Mutating a minibinder against an Acidobacteriota ABC transporter domain-containing protein

Target, an ABC transporter domain-containing protein from Acidobacteriota: MSLLSIQNLWKSFQSGPKTLRVLKGVSFNCQKGELLAVMGPSGCGKTTLLNLISGLDTSDKGRIVFNGVDLVPNKDTEWDQFRCENLGMVFQFNQLLPEFTAMENVALPALIRDRKRSIGDRDVQERAENLLSSLGLSERTHHRPAQLSGGEQQRVAIARALINSPSLLLADEPTGSLDQESGLRVFEMLRQLQQEMGFACLVVTHNRELAAMCDRIIALENETS

Starting binder: MSPFERLVEAVRRVLREEFGIEDEKAIDDLTDEALYMILLYGASGKPPREEHIVEIVRRILRR

Here is the predicted structure of the unmutated complex.
């Protein structure tokens, strides 16, 4: 039933003599094809949660279950398959590689997934072109990041996250670096693409307007009402 | 040499020279993981520097 199950996740960091508890037994599910917003105060635990789900960091306690498979620390084969085949990520700061064109940036996860491919591979190019076109960038494929607006760069980053047809997209404040109008436009394009392609998306944000566009909202931490 | 090939070689050089890893299979596997982490963390619109690659590899090896 659920695509992603987060079960009792704990994470702390050492800050000098203090233990900073960032995640305190977090639990929730994300269904296949669901656009789920995770809201909470800026800088508390939202990015940490995404780092744990993506395997960039490891939890102190708890479990992450993906499509019925427990993603256990030190089971690298299952984590590698999860990241390579099932996971896309988008960040607030799009982090495009500046020496690569839009097309080349989009192609990178496919090249890493299958090292025998090249950027010139026809299948990879066609998939990248289709994604860029769906995001309104058909005239920008050969531009480098310096030639693109912030909103255009973010759309390239979205296309890059989707090149391997992931079942789950993790989005960390995906429009946080954009003005409000541009951000809503980019997020609407993401939502439409999510509906068309059927991937689940976990959107970590403090933006209530973006959260209202999602199927469901979960609050990590909230002031008492 | 393409920008992608230069990035791959920079990661492999760090693994060999900064971390003393000699096993080619281990270098290949760690290179793939480091490349994914570079994409996930991103370079803030700037080319990855050696110290950024070193920190990524250090995180991978700590796990």
């Amino acid at each position: 039933m659920s695509l992603l199950s987060i079960q009792n996740l704990w994470k702390s960091f050492q800050s000098g003599p203090k233990t900073l508890r960032v995640l305190k037994g977090v639990s929730f599910n994300c269904q296949k094809g669901e656009l789920l917003a995770v809201m909470g105060p800026s800088g508390c635990g939202k990015t940490t949660l995404l780092n744990l789900i993506s395997g960039l960091d490891t939890s102190d306690k708890g479990r992450i279950v993906f499509n019925g498979v427990d993603l256990v620390p030190n089971k690298d084969t299952e984590w590698d398959q999860f990241r390579c085949e099932n996971l896309g990520m988008v960040f607030q700061f799009n982090q495009l590689l500046p020496e690569f064109t839009a097309m080349e940036n989009v192609a990178l996860p496919a090249l890493i997934r299958d090292r025998k491919r090249s950027i010139g591979d026809r299948d990879v190019q066609e998939r990248a072109e289709n994604l860029l076109s769906s995001l309104g960038l058909s005239e920008r494929t050969h531009h480098r990041p310096a030639q693109l607006s912030g909103g255009e760069q973010q759309r390239v980053a979205i296309a890059r996250a989707l090149i391997n047809s992931p079942s789950l997209l993790l989005a960390d404040e995906p429009t946080g670096s954009l003005d409000q109008e541009s951000g809503l436009r980019v997020f609407e394009m993401l939502r439409q693409l999510q509906q068309e392609m059927g991937f689940a998306c976990l959107v970590v944000t403090h933006n209530r307007e973006l959260a209202a566009m999602c199927d469901r909202i979960i609050a990590l931490e909230n002031e008492t009402s | 040499m393409s920008p992608f090939e230069r990035l791959v070689e920079a990661v492999r050089r760090v693994l060999r020279e900064e971390f003393g890893i000699e096993d080619e299979k281990a270098i290949d596997d760690l290179t793939d993981e480091a490349l994914y982490m570079i994409l996930l963390y991103g370079a803030s619109g700037k080319p990855p520097r050696e110290e950024h690659i070193v920190e990524i590899v250090r995180r991978i090896l700590r796990r």

Every structure and binding outcome here is computed, not measured.

Mutant 1. With P3->H and G45->I, the binder is predicted to bind less avidly than the starting design. In the starting design, P3 in binder helix 1 rests on target E99 and F100, while G45, in a binder loop, grazes target L96 and P98. The mutant has no reliable pose, so its contacts cannot explain the drop and neither mutation can be singled out. The starting design remains the current lead.

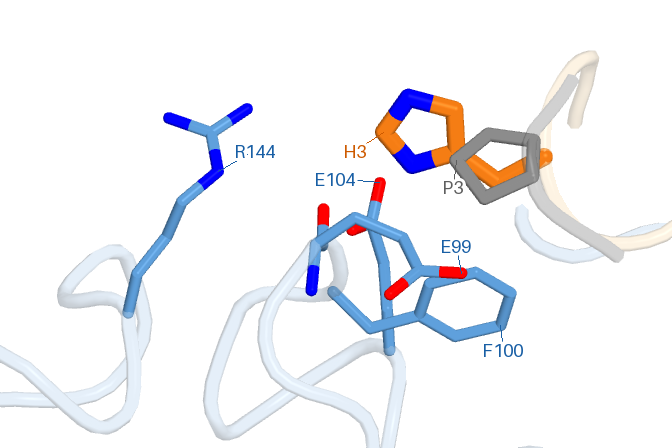
P3->H near target E99, F100, E104 and R144, with the old side chain gray, the new one orange and target residues blue. Throughout, dashed lines are the polar contacts of just the one model drawn; only those that persist from model to model count as bonds in the text.

Mutant 2. Predicted interface for R6->P: likely equal to that of the current lead. R6 in binder helix 1 forms a salt bridge with target E99, whereas proline makes no lasting contact. That charge pair apparently contributes little. The lead keeps R6.

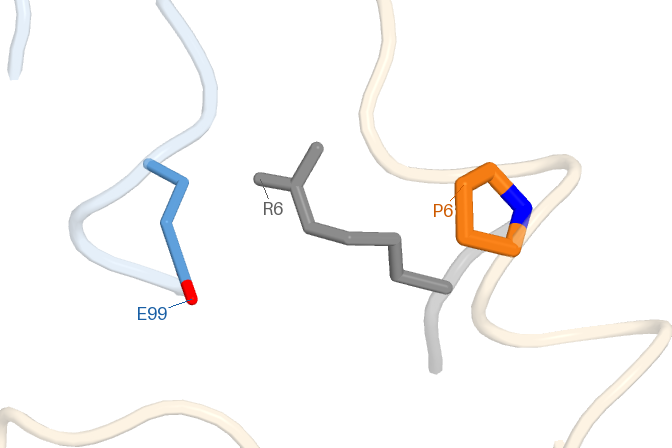
R6->P beside target E99.

Mutant 3. Flagging D32->E: predicted binding is probably indistinguishable from the current lead's. D32 in binder helix 2 forms a salt bridge with R115 in a target loop. Glutamate carries the same charge one carbon farther out and only brushes target I112, R113 and R115. This bridge also seems dispensable, and the mutation is set aside.

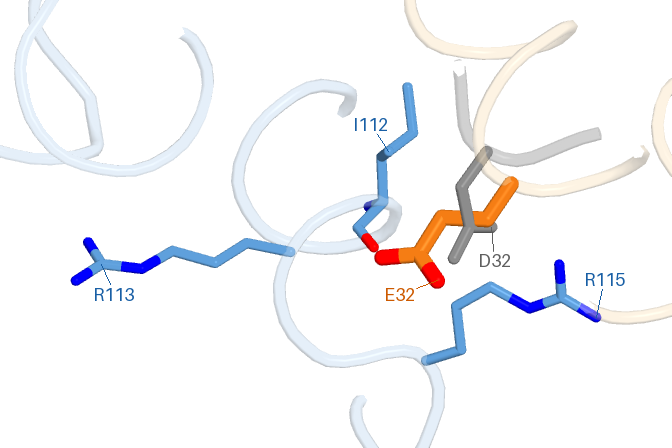
D32->E with target I112, R113 and R115.

Mutant 4. With L40->V, the binder is expected to bind much as before. Leucine at this helix 2 position packs against target L56 and the strand residues M89 and F91. The shorter valine reaches all three, which may be why the change is neutral. L40 stays.

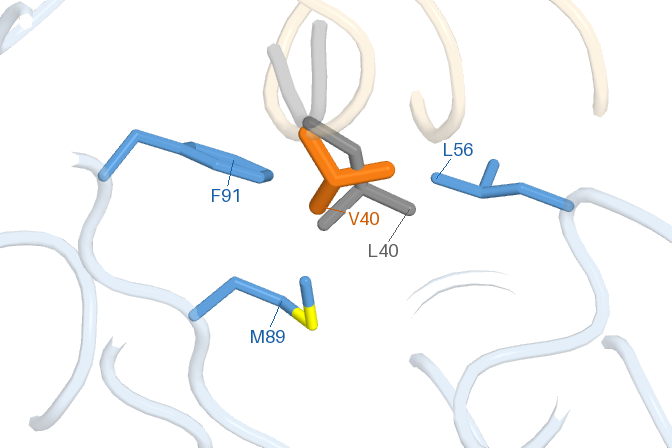
L40->V with target L56, M89 and F91.

Mutant 5. Predicted interface for D32->T: likely better than that of the current lead. The salt bridge to target R115 gives way to a hydrogen bond with the same arginine. Aspartate and glutamate fare alike here, so a short, neutral polar group may suit the site better than an acid, perhaps because it sheds water more easily. This mutant becomes the current lead.

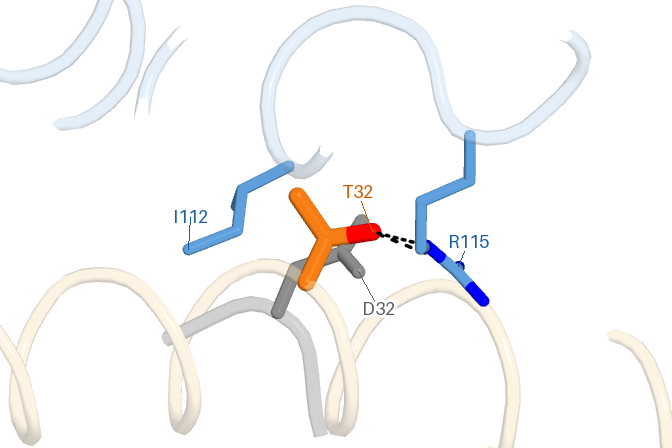
D32->T with target I112 and R115.

Mutant 6. Flagging G45->N: modelled binding is about level with the current lead's. The binder's loop glycine has no persistent contact in this lead, and asparagine only skims target P98. The position seems too peripheral for a small polar side chain to matter. G45 is retained.

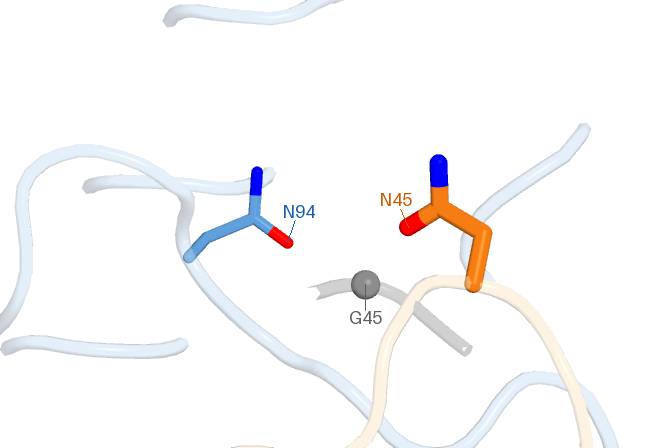
G45->N near target N94, with the old binder laid onto the new pose.

Mutant 7. With Y41->E, the model suggests the binder holds the target just as before. Glutamate keeps this helix 2 position's packing against target L56 and adds a hydrogen bond involving backbone with target Q95. Binder F4 gains contact with target R115. Binder Y36 picks up target R83 but loses its packing on target I112 and its hydrogen bond to the target P109 backbone. Gains and losses may cancel, and the lead is unchanged.

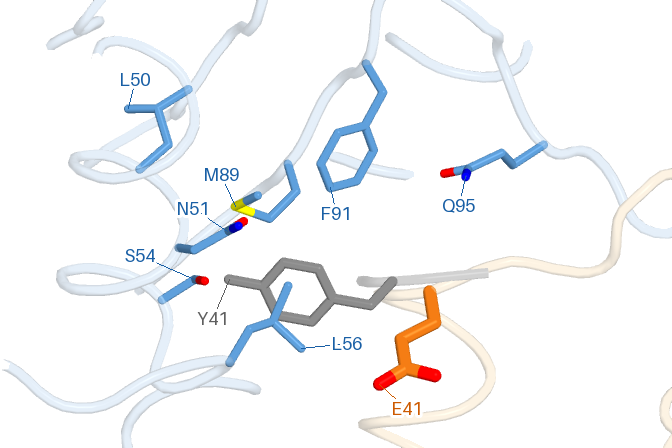
Y41->E with target residues including L56, M89, F91 and Q95.

Mutant 8. Predicted interface for L39->W: likely worse than that of the current lead. L39 in binder helix 2 sits against a nonpolar helical patch formed by target L108, P109 and I112. Tryptophan keeps the first two but trades I112 for target R160, and binder Y36 loses its hydrogen bond to the P109 backbone. The large, rigid ring probably fits this patch less well than leucine. L39 stays.

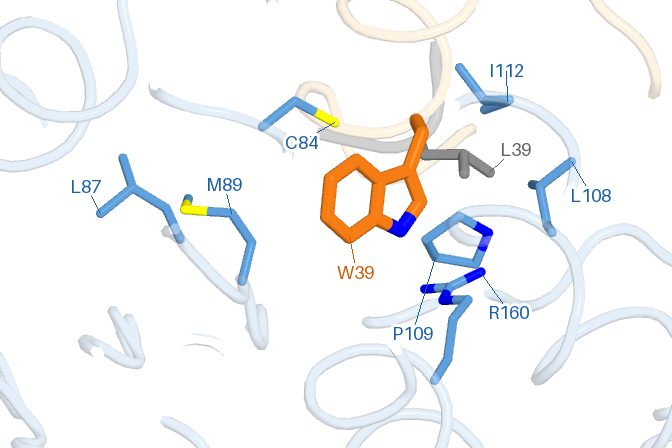
L39->W with target residues including L108, P109, I112 and R160.

Mutant 9. Flagging G42->L: predicted binding is probably tighter than the current lead's. Glycine in binder helix 2 hardly reaches target Q95. Leucine packs against Q95 and L97 in that target loop, and its backbone forms a hydrogen bond with the Q95 backbone. The pose shifts, bringing binder Y36 onto target D80 and binder A43 onto target F91. Y36 again loses its bond to target P109, so that bond appears inessential. Filling the space beside the loop plausibly drives the gain, and this mutant is the new lead.

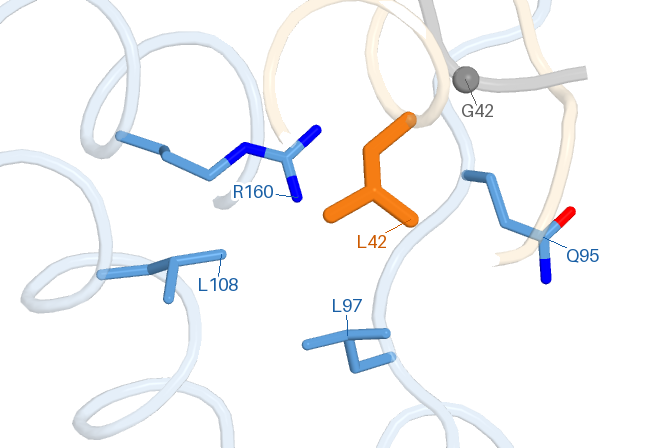
G42->L with target Q95, L97, L108 and R160.

Mutant 10. With Y36->Q, the binder is predicted to bind far less avidly. The tyrosine in binder helix 2 spans target D80, Q81, C84 and I112, while glutamine retains only D80. A broad aromatic ring can cover both polar and nonpolar surface, which a slim, flexible amide apparently cannot do here. The lead keeps Y36.

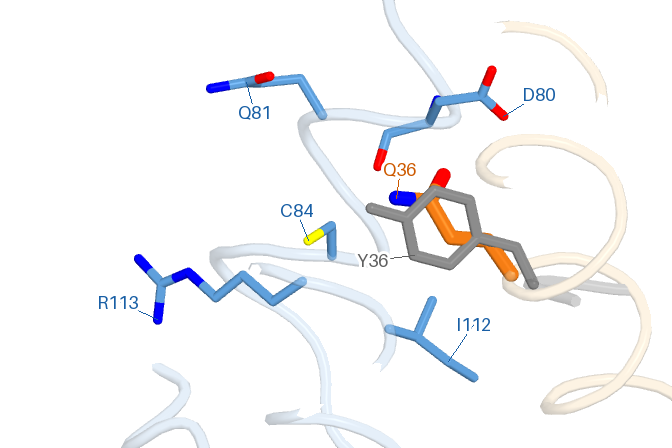
Y36->Q with target D80, Q81, C84, I112 and R113.

Mutant 11. Predicted interface for K46->R with P48->V: likely better than that of the current lead. Both lie in a binder loop. Lysine lightly touches target Q95, and arginine lightly touches Q95 and target L56. Proline packs against target L97, whereas valine only grazes Q95. Binder A43 moves from target F91 to M89. These contacts do not account for the gain, and neither mutation is tested alone. Both are carried forward.

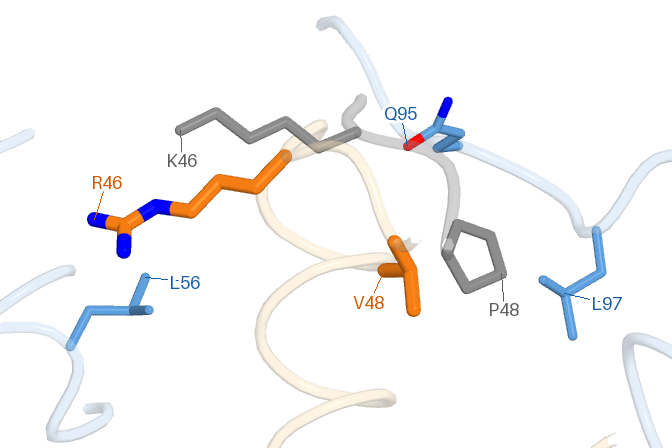
K46->R and P48->V with target L56, Q95 and L97.

Mutant 12. Flagging L40->N: expected binding is hard to tell apart from the current lead's. Leucine's packing on target L56 and M89 fades to faint contact with those residues and target R83. Meanwhile, the binder's terminal R63 gains packing and a salt bridge with target D76, which may compensate. With valine also neutral earlier, position 40 looks tolerant. The mutation is not kept.

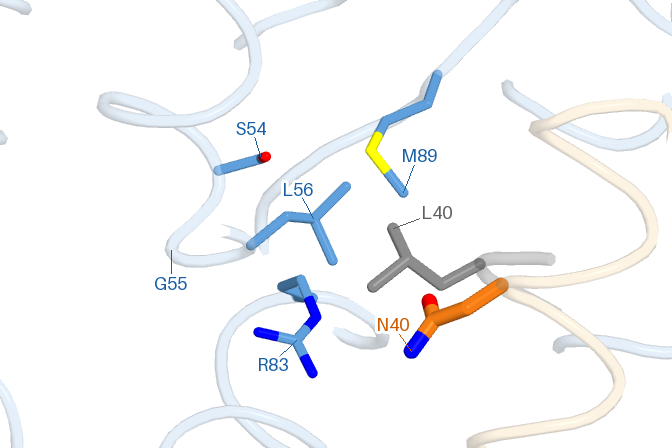
L40->N with target residues including L56, R83 and M89.

Mutant 13. With F4->I and P47->L, the model points to much weaker binding. F4 in binder helix 1 covers target L108, L111 and I112, but isoleucine reaches only L111. Binder loop position 47 just brushes target Q95 before and after, and binder Y41 gains packing on target L56. Reduced coverage of the nonpolar patch is a plausible cause, though the two mutations are not separated. Neither is kept.

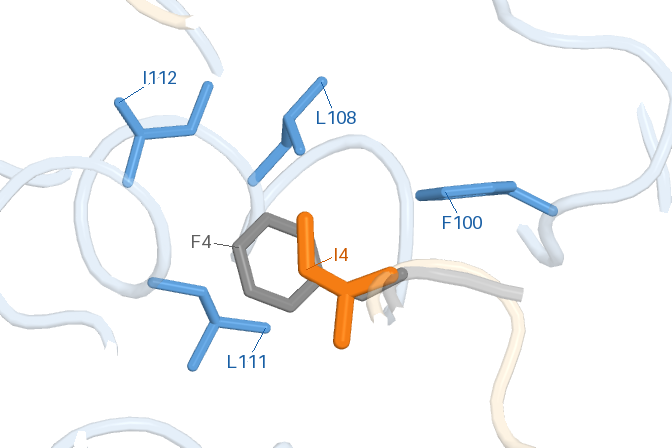
F4->I with target F100, L108, L111 and I112.

Mutant 14. Predicted interface for A43->T: likely better than that of the current lead. Alanine in binder helix 2 packs against target M89, while threonine makes light contact with target M89, F91, N94 and R160. Binder R63 gains packing on target D76, and binder Y36 loses target Q81. A methyl paired with a hydroxyl may suit this mixed surface, but such faint contacts leave the reason uncertain. This mutant takes over as the lead.

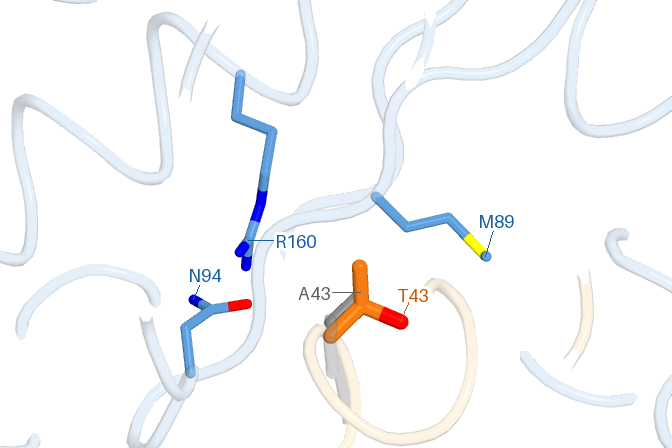
A43->T with target M89, N94 and R160.

Mutant 15. Flagging Y36->Q with P47->V: predicted binding is far looser than the current lead's. The tyrosine's packing on target D80, C84 and I112 dwindles to glancing contact, and binder E33 loses target T77. Binder position 47 stays marginal beside target Q95. Y36->Q alone causes a large drop in mutant 10, so it is the likely cause here too. Both mutations are discarded.

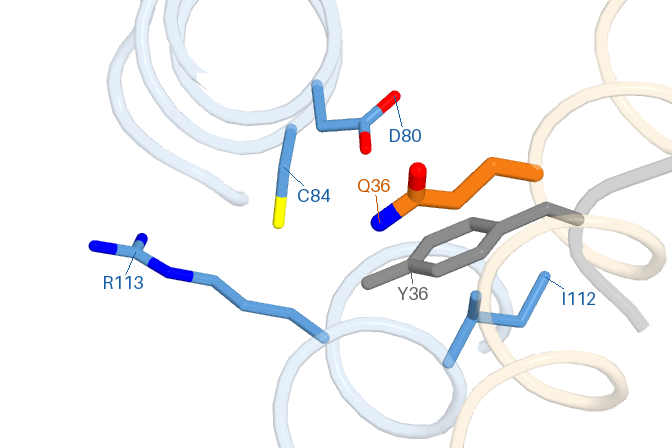
Y36->Q with target D80, C84, I112 and R113.

Mutant 16. With E33->Q, the binder is expected to bind as it did before. Both side chains pack against target T77 from binder helix 2, and binder T43 gains packing on target F91. The similar shape seems sufficient, with or without the charge. E33 stays.

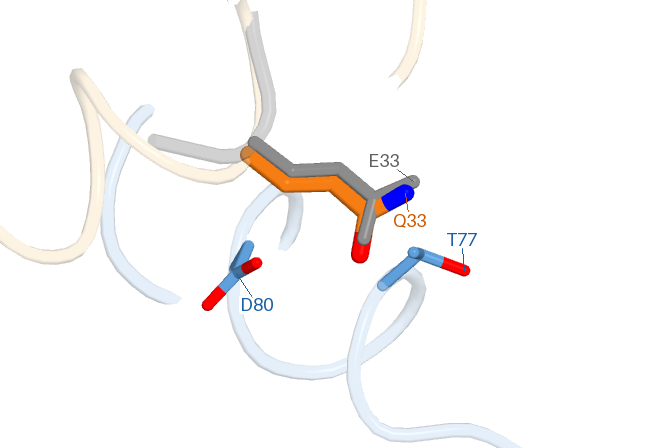
E33->Q with target T77 and D80.

The best design overall is mutant 14, which carries D32->T, G42->L, A43->T, K46->R and P48->V. It is predicted to bind far better than the starting design, and its interface is modelled with confidence.

Final binder: MSPFERLVEAVRRVLREEFGIEDEKAIDDLTTEALYMILLYLTSGRPVREEHIVEIVRRILRR

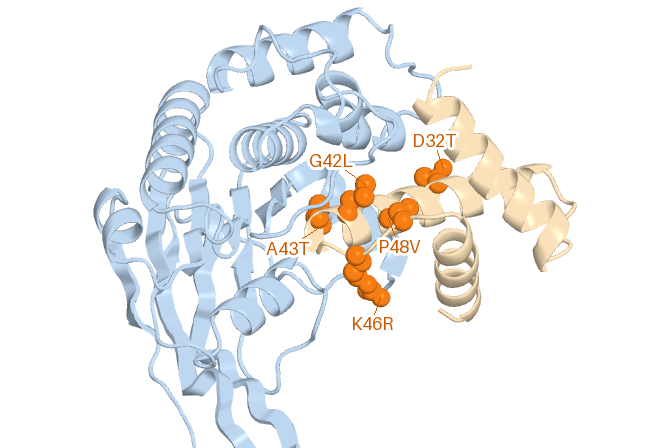
The whole final complex, with the target pale blue, the binder pale orange and side chains that differ from the start shown as orange spheres.

The predictions favor a binder that covers the target's nonpolar patch at L108, P109, L111 and I112, here using F4, L35, Y36 and L39. The clearest preferences are for the aromatic Y36, which also spans target D80 and C84, and for leucine over tryptophan at binder position 39. The ring of binder F4, which also meets target F100, looks worth keeping, though that evidence comes from a double mutant.

Around this core, the predictions favor leucine at binder position 42 against target Q95 and L97, a neutral hydrogen-bonding threonine at 32 facing target R115, and threonine at 43. Binder R46 and V48 are supported only as a pair. Binder positions 6, 33, 40 and 41 tolerate the substitutions tried, and the salt bridges from binder R6 and D32 appear expendable. The changes to avoid are glutamine at 36, tryptophan at 39, and the pairs F4->I with P47->L and P3->H with G45->I.